Substitutions in a minibinder against a LuxR family regulator

The target is a LuxR family transcriptional regulator from Pseudonocardiaceae: MVNLDHRLRIVSASMEFFRVFERSSDAVTGTGLCDLLHPSVRSKVENQLRLLARGERSRFVERILVMRENGTTLSGEFIGSTVHGVGDRLDSLTVVFRPDKNERGNQVACSKKKILSEIDARILEGVASGVSTIQLAANLYMSRGGVEYHVTTLLRKMKVKNRPALISKAYSMGIFGVGSWPPRALPDFVR

The starting binder has 63 residues: NHDGDDDEEEQESVLMAPALLEIFAIVNPELGQIIVKKINKMDDKDAYKFLRELYKFFKEAQQ

Structure prediction before any mutation:
């Protein structure tokens, strides 16, 4: 469990938090919570925390990747909520991290390279949302053959052989944020 | 009772679209990469069947 101030800096954390993240209290107190996150998830978590801090939301759940001090990554959920003081003033933000089981994962080799053109991103978003090839072609003002060509190009670019693998890899790499619908390619991956 | 391969595949992609979000919201990055590698060796139809069974397994495990 982690408590944040209104500037989203770590004020206090449970001993379990320090052990899971393999970081000392001196290294994290006063830092931004989002600085501990993998870059692919920072902006969505930061946006959720800002909504909590402004009182526009009382709770959120987001899937995240945490970068541990030893260089490994952990995945799991952040569950954020507000604690209000006297009046309408925000007293603190509380974030609970629920790690996935078997958190001895490798470092995720997720680079913030702009690997998708604008058209790549629109095709990928359409495929991942489950719309038909006909509907996607209509939405993008191209032929069905044009859509299939771009899908084939994406398969090659992403080094996968089928559409379910393409969609799954986009989620696995953090191109799409988890916990929001419809799927939108993060700007960090789009030229 | 439609027998078209394209129609069946598109129905699977529609049904599985939100389920893929839920699967990858649950799994860690290492397991996610293993899942991608496994389904990458299948055709679309078999990949969606595998993912549907995996989704059912995760939903049952959460109960």
């Amino acid at each position: 469990m982690v408590n944040l101030d209104h500037r989203l800096r770590i004020v206090s954390a449970s001993m379990e938090f320090f052990r899971v993240f393999e970081r000392s209290s001196d290294a994290v107190t006063g830092t931004g919570l989002c600085d501990l996150l993998h870059p692919s998830v920072r902006s969505k978590v930061e946006n959720q925390l800002r909504l909590l801090a402004r009182g526009e939301r009382s709770r959120f759940v987001e899937r995240i990747l945490v970068m541990r001090e030893n260089g490994t990554t952990l995945s799991g959920e952040f569950i954020g909520s507000t604690v209000h003081g006297v009046g309408d003033r925000l007293d603190s933000l509380t974030v609970v991290f629920r790690p996935d089981k078997n958190e001895r994962g490798n470092q995720v080799a997720c680079s913030k390279k702009k690997i998708l053109s604008e058209i790549d991103a629109r095709i990928l978003e359409g495929v991942a949302s489950g719309v038909s090839t006909i509907q996607l072609a209509a939405n993008l003002y191209m032929s069905r053959g044009g859509v299939e060509y771009h899908v084939t190009t994406l398969l090659r670019k992403m080094k996968v052989k089928n559409r379910p693998a393409l969609i799954s890899k986009a989620y696995s790499m953090g191109i799409f944020g988890v916990g929001s619908w419809p799927p939108r390619a993060l700007p960090d991956f789009v030229r | 009772n439609h027998d078209g391969d394209d129609d069946e595949e598109e129905q699977e992609s529609v049904l599985m679209a939100p389920a893929l979000l839920e699967i990858f919201a649950i799994v860690n990055p290492e397991l996610g990469q293993i899942i991608v590698k496994k389904i990458n060796k299948m055709d679309d139809k078999d990949a969606y069947k595998f993912l549907r069974e995996l989704y059912k397994f995760f939903k049952e495990a959460q109960q």

The binder's three helices meet a largely helical site comprising target residues Val160 to Ser172, along with Ser129, Ser132, Val178 and Trp181. All structures here are computer models, and the binding outcomes drawn from them are predictions, not measurements.

Each step alters the parent sequence, meaning the best design so far, and only substitutions from an improved variant carry forward. Substituted residues belong to the binder, and the residues they touch belong to the target.

Q: Asn28Gln and Glu30Leu replace a loop residue and a helix 2 residue, neither in lasting contact with the target. Keep or toss?

A: Toss; predicted binding worsens. Gln28 only grazes Ser75 and Asp100, and Leu30 finds no partner, so the contacts do not explain the decline.

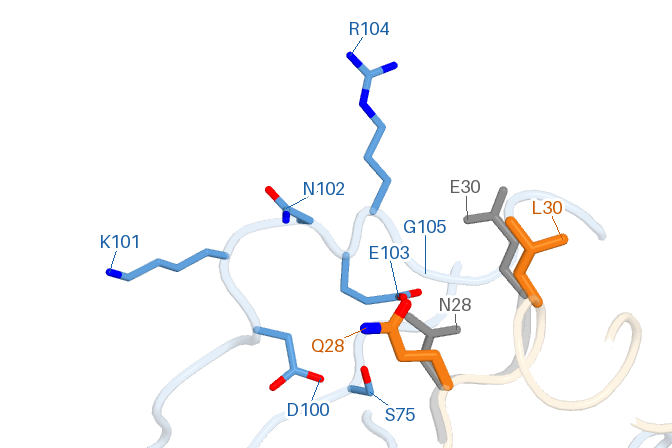
Asn28Gln and Glu30Leu near target Ser75 and Asp100, with old side chains gray, new ones orange and target residues blue. Each close-up shows one of several predicted models, with close polar atoms joined by dashes; the description keeps to bonds found in a majority of the models.

Q: Ile26Asp, Met42Gln and Ala47Leu come together. Ile26 has no regular partner, the Met42 backbone hydrogen-bonds to Asn162, and Ala47 rests on Pro164. Is binding up, down or flat?

A: Down, steeply, in the prediction, with no reliable placement of the binder. Leucine may crowd Pro164, though any of the three could be responsible.

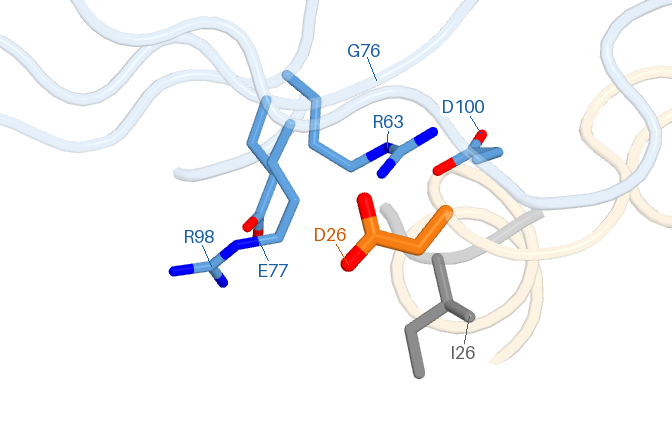
Ile26Asp, overlaid on the parent pose, near target Arg63, Glu77 and Arg98.

Q: In helix 2, Gln33Tyr replaces a residue that brushes Ser172. Asn40Tyr replaces one that lies against Val160, Lys161 and Ala165 and hydrogen-bonds to the Lys161 backbone. True or false: variant and parent bind about equally?

A: False; the variant is predicted to bind far worse, and its position is uncertain. A bulky ring probably cannot reproduce asparagine's short-reach hydrogen bond.

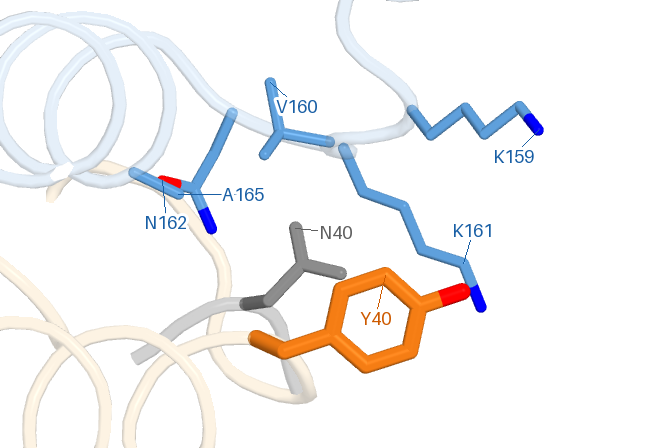
Asn40Tyr, overlaid on the parent pose, beside target Val160, Lys161 and Ala165.

Q: Leu21Met and Phe24Ile, in helix 1, accompany Gln33Arg near Ser172. Leu21 contacts Tyr171 and Val178, while Phe24 covers Ser168, Tyr171 and Ser172. Keep or toss?

A: Toss; computed binding is much weaker, and no dependable complex emerges. Branched isoleucine may be a poor stand-in for a flat ring, but its effect is not isolated.

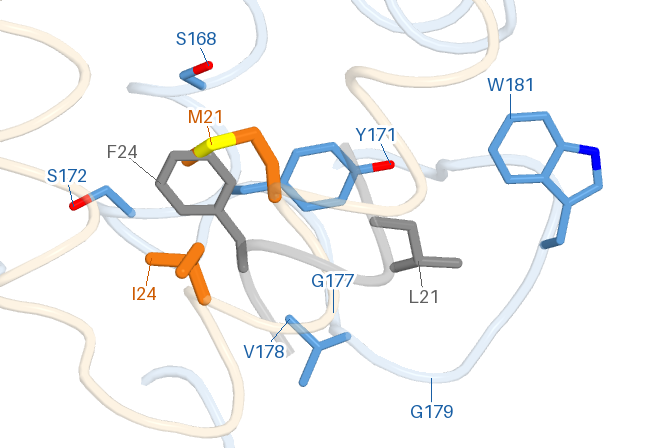
Leu21Met and Phe24Ile, overlaid on the parent pose, with target Ser168, Tyr171 and Val178.

Q: Glu30Asp shortens a residue outside the interface. Ile39Val shortens one in helix 2 that presses on Pro164 and Ala165 and hydrogen-bonds through its backbone to Asn162. Up, down or flat?

A: Down, by a wide predicted margin, with the binding mode unresolved. Losing even one carbon could loosen a close hydrophobic fit.

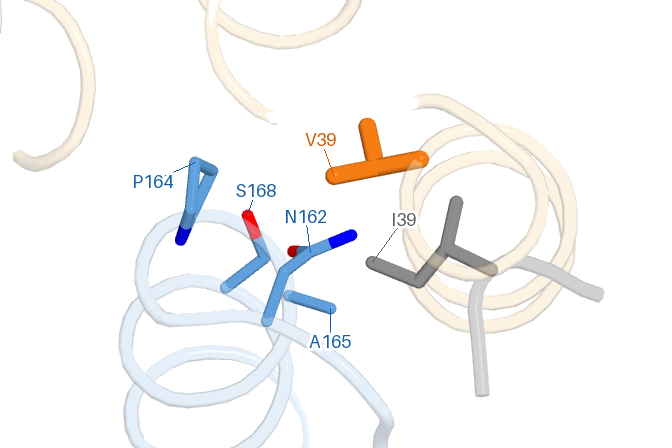
Ile39Val beside target Asn162, Pro164 and Ala165.

Q: Glu10Met, Ser13Gly and Ala17Tyr alter helix 1, where Glu10 meets Ser132, Ser13 skims Gly130, and Ala17 sits against Ser129 and Trp181. The claim is that binding stays about the same. True or false?

A: False; modelled binding is far worse, with no trustworthy pose. Tyrosine may not fit alanine's space, and glycine may destabilize the helix.

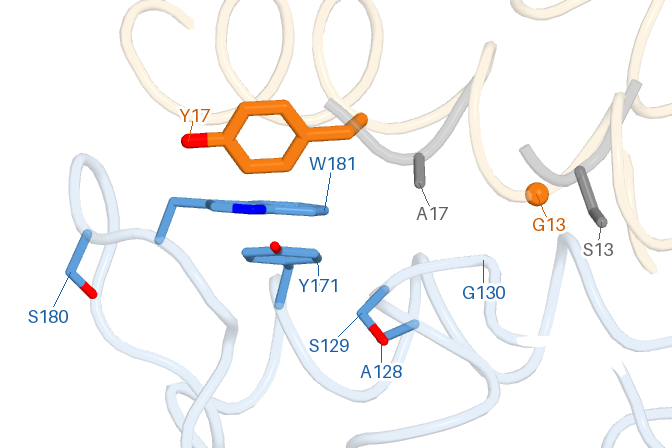
Ala17Tyr and Ser13Gly near target Ser129, Gly130 and Trp181.

Q: Leu21Met changes the contact with Tyr171 and Val178, and Ala47Gly removes a helix 3 methyl group from against Pro164. Keep or toss?

A: Toss; binding is expected to weaken. The binder shifts, Met21 meets Tyr171 and Trp181, and Gly47 scarcely reaches Pro164. Binder Ala25, Asp44 and Tyr48 gain contacts, but Ala17 loses target Ser129 and Pro18 loses target Trp181. The missing methyl is one plausible cause.

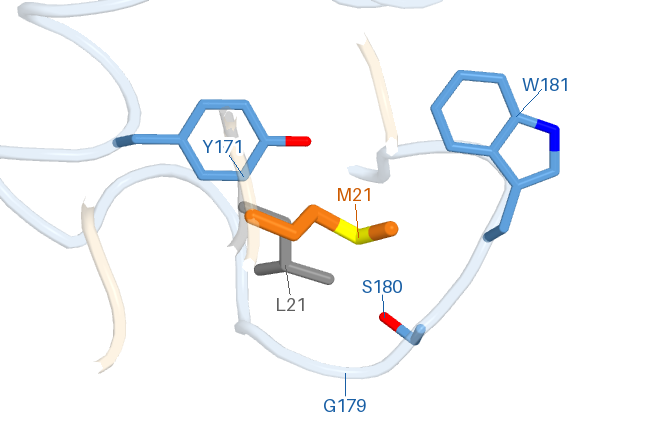
Leu21Met near target Tyr171 and Trp181, with the parent overlaid on the variant's pose.

Q: Pro29Tyr and Gly32Leu enlarge two residues that lightly touch Ser172, while Asn40Asp alters the hydrogen-bond partner of Lys161. Up, down or flat?

A: Down; predicted binding falls sharply, and the binder cannot be placed with confidence. Aspartate lacks asparagine's hydrogen-bond donor, which may matter here, and the larger residues may crowd the start of helix 2.

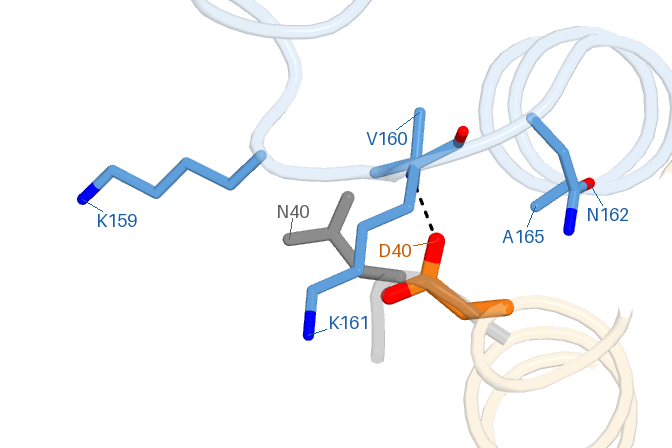
Asn40Asp beside target Val160, Lys161 and Ala165.

Q: Asn40Trp changes the residue bonded to Lys161, and Asp44Gln changes a helix 3 neighbor of Pro164. True or false: the variant binds about as well as the parent sequence?

A: False; it is computed to bind much worse, with no clear pose. As with tyrosine, a large ring at position 40 probably sacrifices the amide's fit.

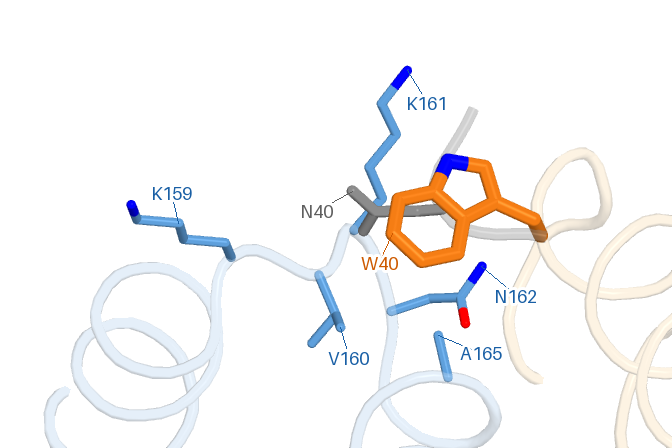
Asn40Trp beside target Lys161, Asn162 and Ala165.

Q: Phe24Leu removes the ring over Ser168, Tyr171 and Ser172, and Asp44Glu lengthens the side chain next to Pro164. Keep or toss?

A: Toss; predicted binding worsens greatly, leaving no reliable contacts to inspect. With both isoleucine and leucine appearing in losses, position 24 may need the broad aromatic surface.

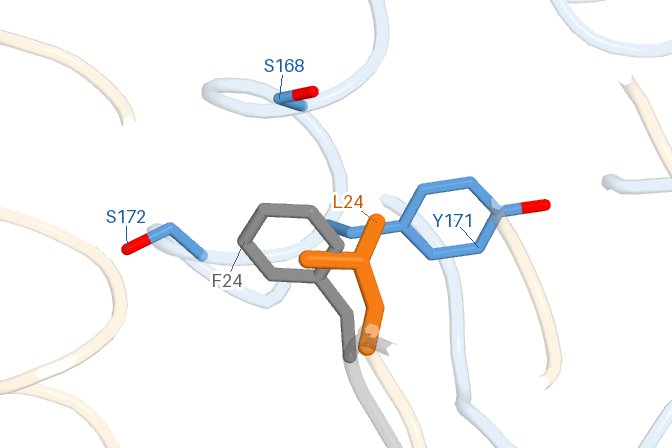
Phe24Leu, overlaid on the parent pose, with target Ser168, Tyr171 and Ser172.

Q: Gln33Ile, at the edge of Ser172, is paired with Ile39Val, over Pro164 and Ala165. Up, down or flat?

A: Far down in the model, and the pose is uncertain. Ile39Val has now fared badly with two different companions, which casts suspicion on valine without proving the case.

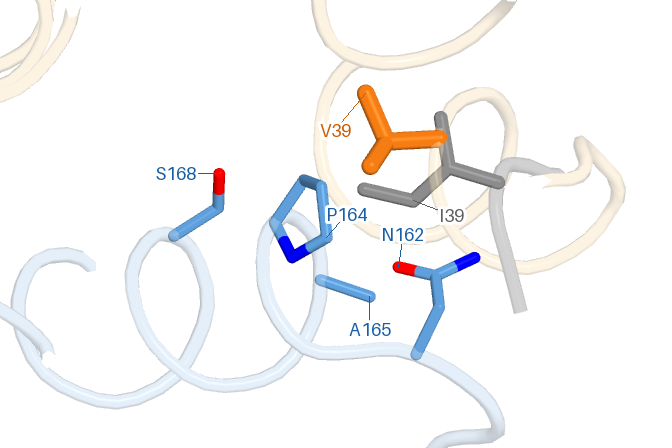
Ile39Val with target Pro164, Ala165 and Ser168.

Q: Leu21Met and Phe24Leu change both residues that lean on Tyr171. The claim is that binding is about equal. True or false?

A: False; expected binding is far weaker. The binder moves, Met21 meets Ser168 and Tyr171, and Leu24 holds no lasting contact. Binder Leu15, Pro18 and Glu22 find new partners, while Ala17 and Leu20 lose theirs. The Phe24 ring may help hold helix 1 in register.

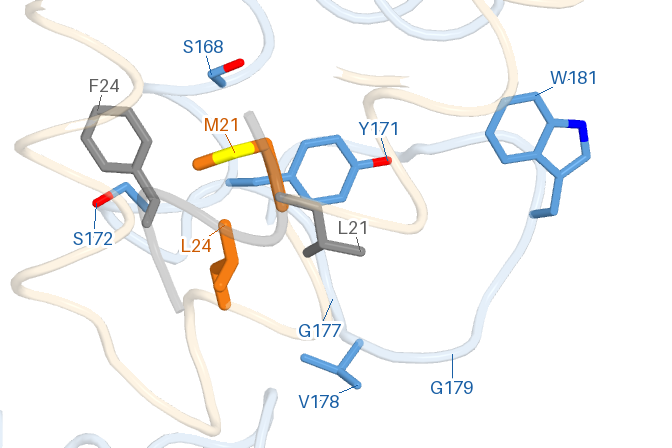
Leu21Met and Phe24Leu near target Ser168, Tyr171 and Val178.

Q: Glu10His alters the contact with Ser132, and Ile39Gln the contact with Pro164 and Ala165. Keep or toss?

A: Toss; computed binding drops heavily, without a convincing complex. A polar amide probably suits this nonpolar patch poorly, though His10 may contribute.

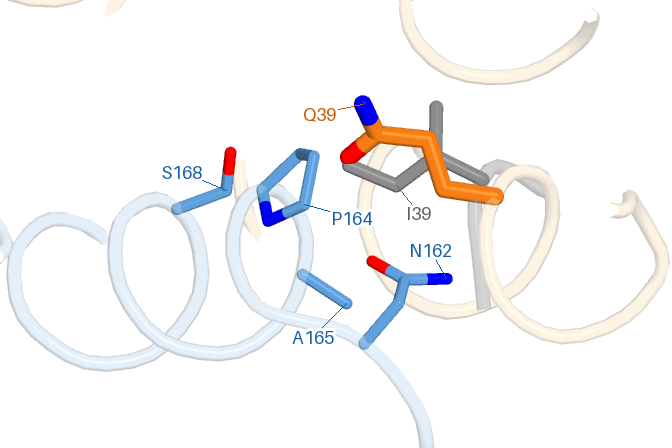
Ile39Gln, overlaid on the parent pose, beside target Asn162, Pro164 and Ala165.

Q: Pro18His replaces a helix 1 residue lying against Trp181, and Val27Gln a loop residue with no regular partner. Up, down or flat?

A: Down, with a large predicted loss and no settled pose. Proline often stacks well on tryptophan, and the larger, more polar histidine may disrupt that fit.

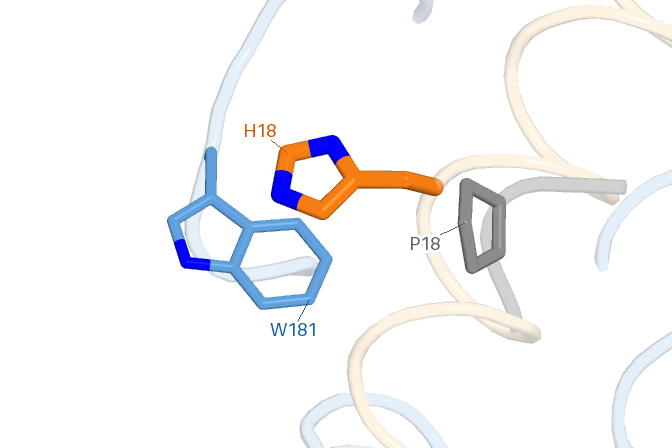
Pro18His beside target Trp181.

Q: Leu15Lys changes a helix 1 residue with no lasting contact, and Gln33Leu one that just reaches Ser172. True or false: variant and parent bind about equally?

A: False; the variant is predicted to bind better and becomes the parent sequence. In a shifted pose, Leu33 settles against Ser172, binder Phe24 gives up that contact, and Lys15 has no steady partner. Leucine's closer packing may help, as may lysine on a presumably exposed surface. The earlier position 33 variants all changed central contacts too, so they offer no clean comparison.

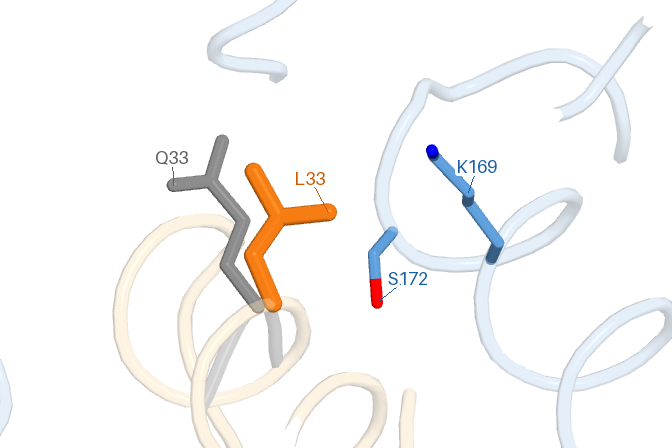
Gln33Leu near target Lys169 and Ser172, with the parent overlaid on the variant's pose.

Q: Val14Ala, Leu21Met and Glu30Lys are added to this parent. Val14 grazes Gly130, Leu21 now contacts Tyr171 and Trp181, and Glu30 remains unengaged. Keep or toss?

A: Keep; modelled binding improves, and all three carry forward. The pose shifts, with Met21 reaching Tyr171, Val178, Ser180, Trp181 and Pro183, and binder Ala25 gaining Val178. Ala14 still grazes Gly130, and Lys30 is unengaged. Flexible methionine may fill this pocket more fully, but it also appears in three losses, so any benefit seems to depend on the surrounding sequence.

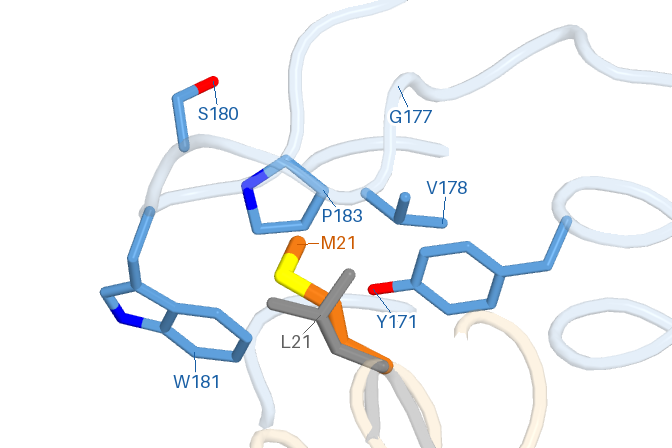
Leu21Met among target Tyr171, Val178, Trp181 and Pro183, with the parent overlaid on the variant's pose.

Q: Ala25Val, Val36Gln and Gln63Ser come together. Ala25 touches Val178, Val36 in helix 2 rests on Ser168 and Lys169, and terminal Gln63 has no regular partner. Up, down or flat?

A: Down, severely, by prediction, with no dependable placement. Glutamine may be too long and polar for position 36, and Val25 may crowd Val178.

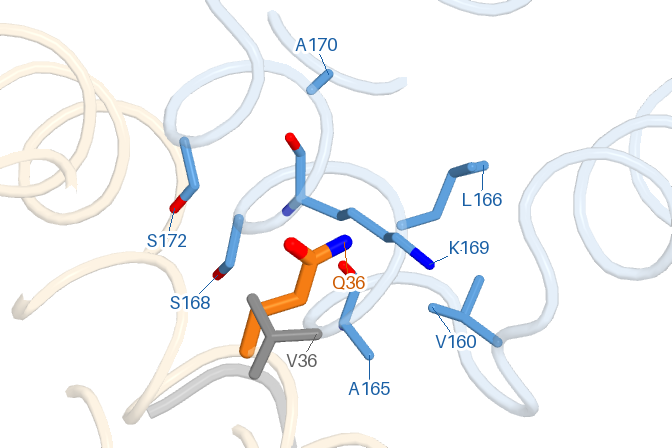
Val36Gln, overlaid on the parent pose, near target Ala165, Ser168 and Lys169.

Q: Met21Thr, Ala25Ile and Asn40Phe alter the contacts with the Trp181 pocket, Val178 and Lys161, respectively. The claim is that binding hardly changes. True or false?

A: False; computed binding is far worse, and the pose is unresolved. Threonine probably underfills the pocket, and a phenylalanine side chain cannot hydrogen-bond, but the effects cannot be separated.

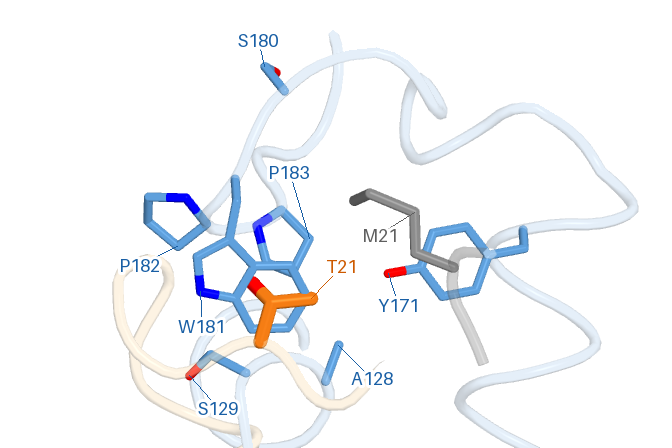
Met21Thr, overlaid on the parent pose, among target Tyr171, Trp181 and Pro183.

The best design overall carries Val14Ala, Leu15Lys, Leu21Met, Glu30Lys and Gln33Leu. It has a confidently modelled interface and is predicted to bind better than the start: NHDGDDDEEEQESAKMAPALMEIFAIVNPKLGLIIVKKINKMDDKDAYKFLRELYKFFKEAQQ

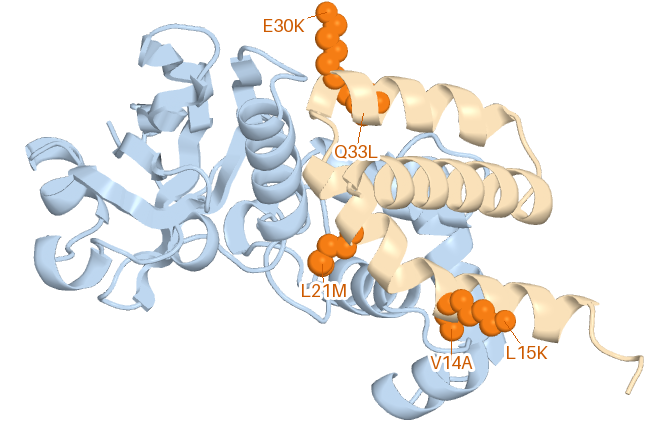
The final complex, with the target pale blue, the binder pale orange and side chains that differ from the start as orange spheres.

Because no substitution is tested alone, the lessons for single positions are inferences. On binder helix 1, the predictions favor small Ala17 and Pro18 against target Trp181, Leu20 on Ile167, a long hydrophobic Met21 in the pocket by Tyr171, aromatic Phe24 over Ser168 and Tyr171, and small Ala25 beside Val178. Binder Glu10 adds a hydrogen bond to target Thr133.

On helix 2, they favor nonpolar Leu33, Val36 and Ile39 along the target helix from Pro164 to Ser172, with Asn40's compact amide bonded to the target Lys161 backbone. The backbones of binder Ile39 and Met42 hold target Asn162, while binder Ala47 and Tyr48 cover target Pro164. The predictions argue against rings or an acid at binder position 40, a shorter or polar residue at 39, a polar one at 36, loss of the ring at 24, and added bulk at 17, 18, 25 or 47.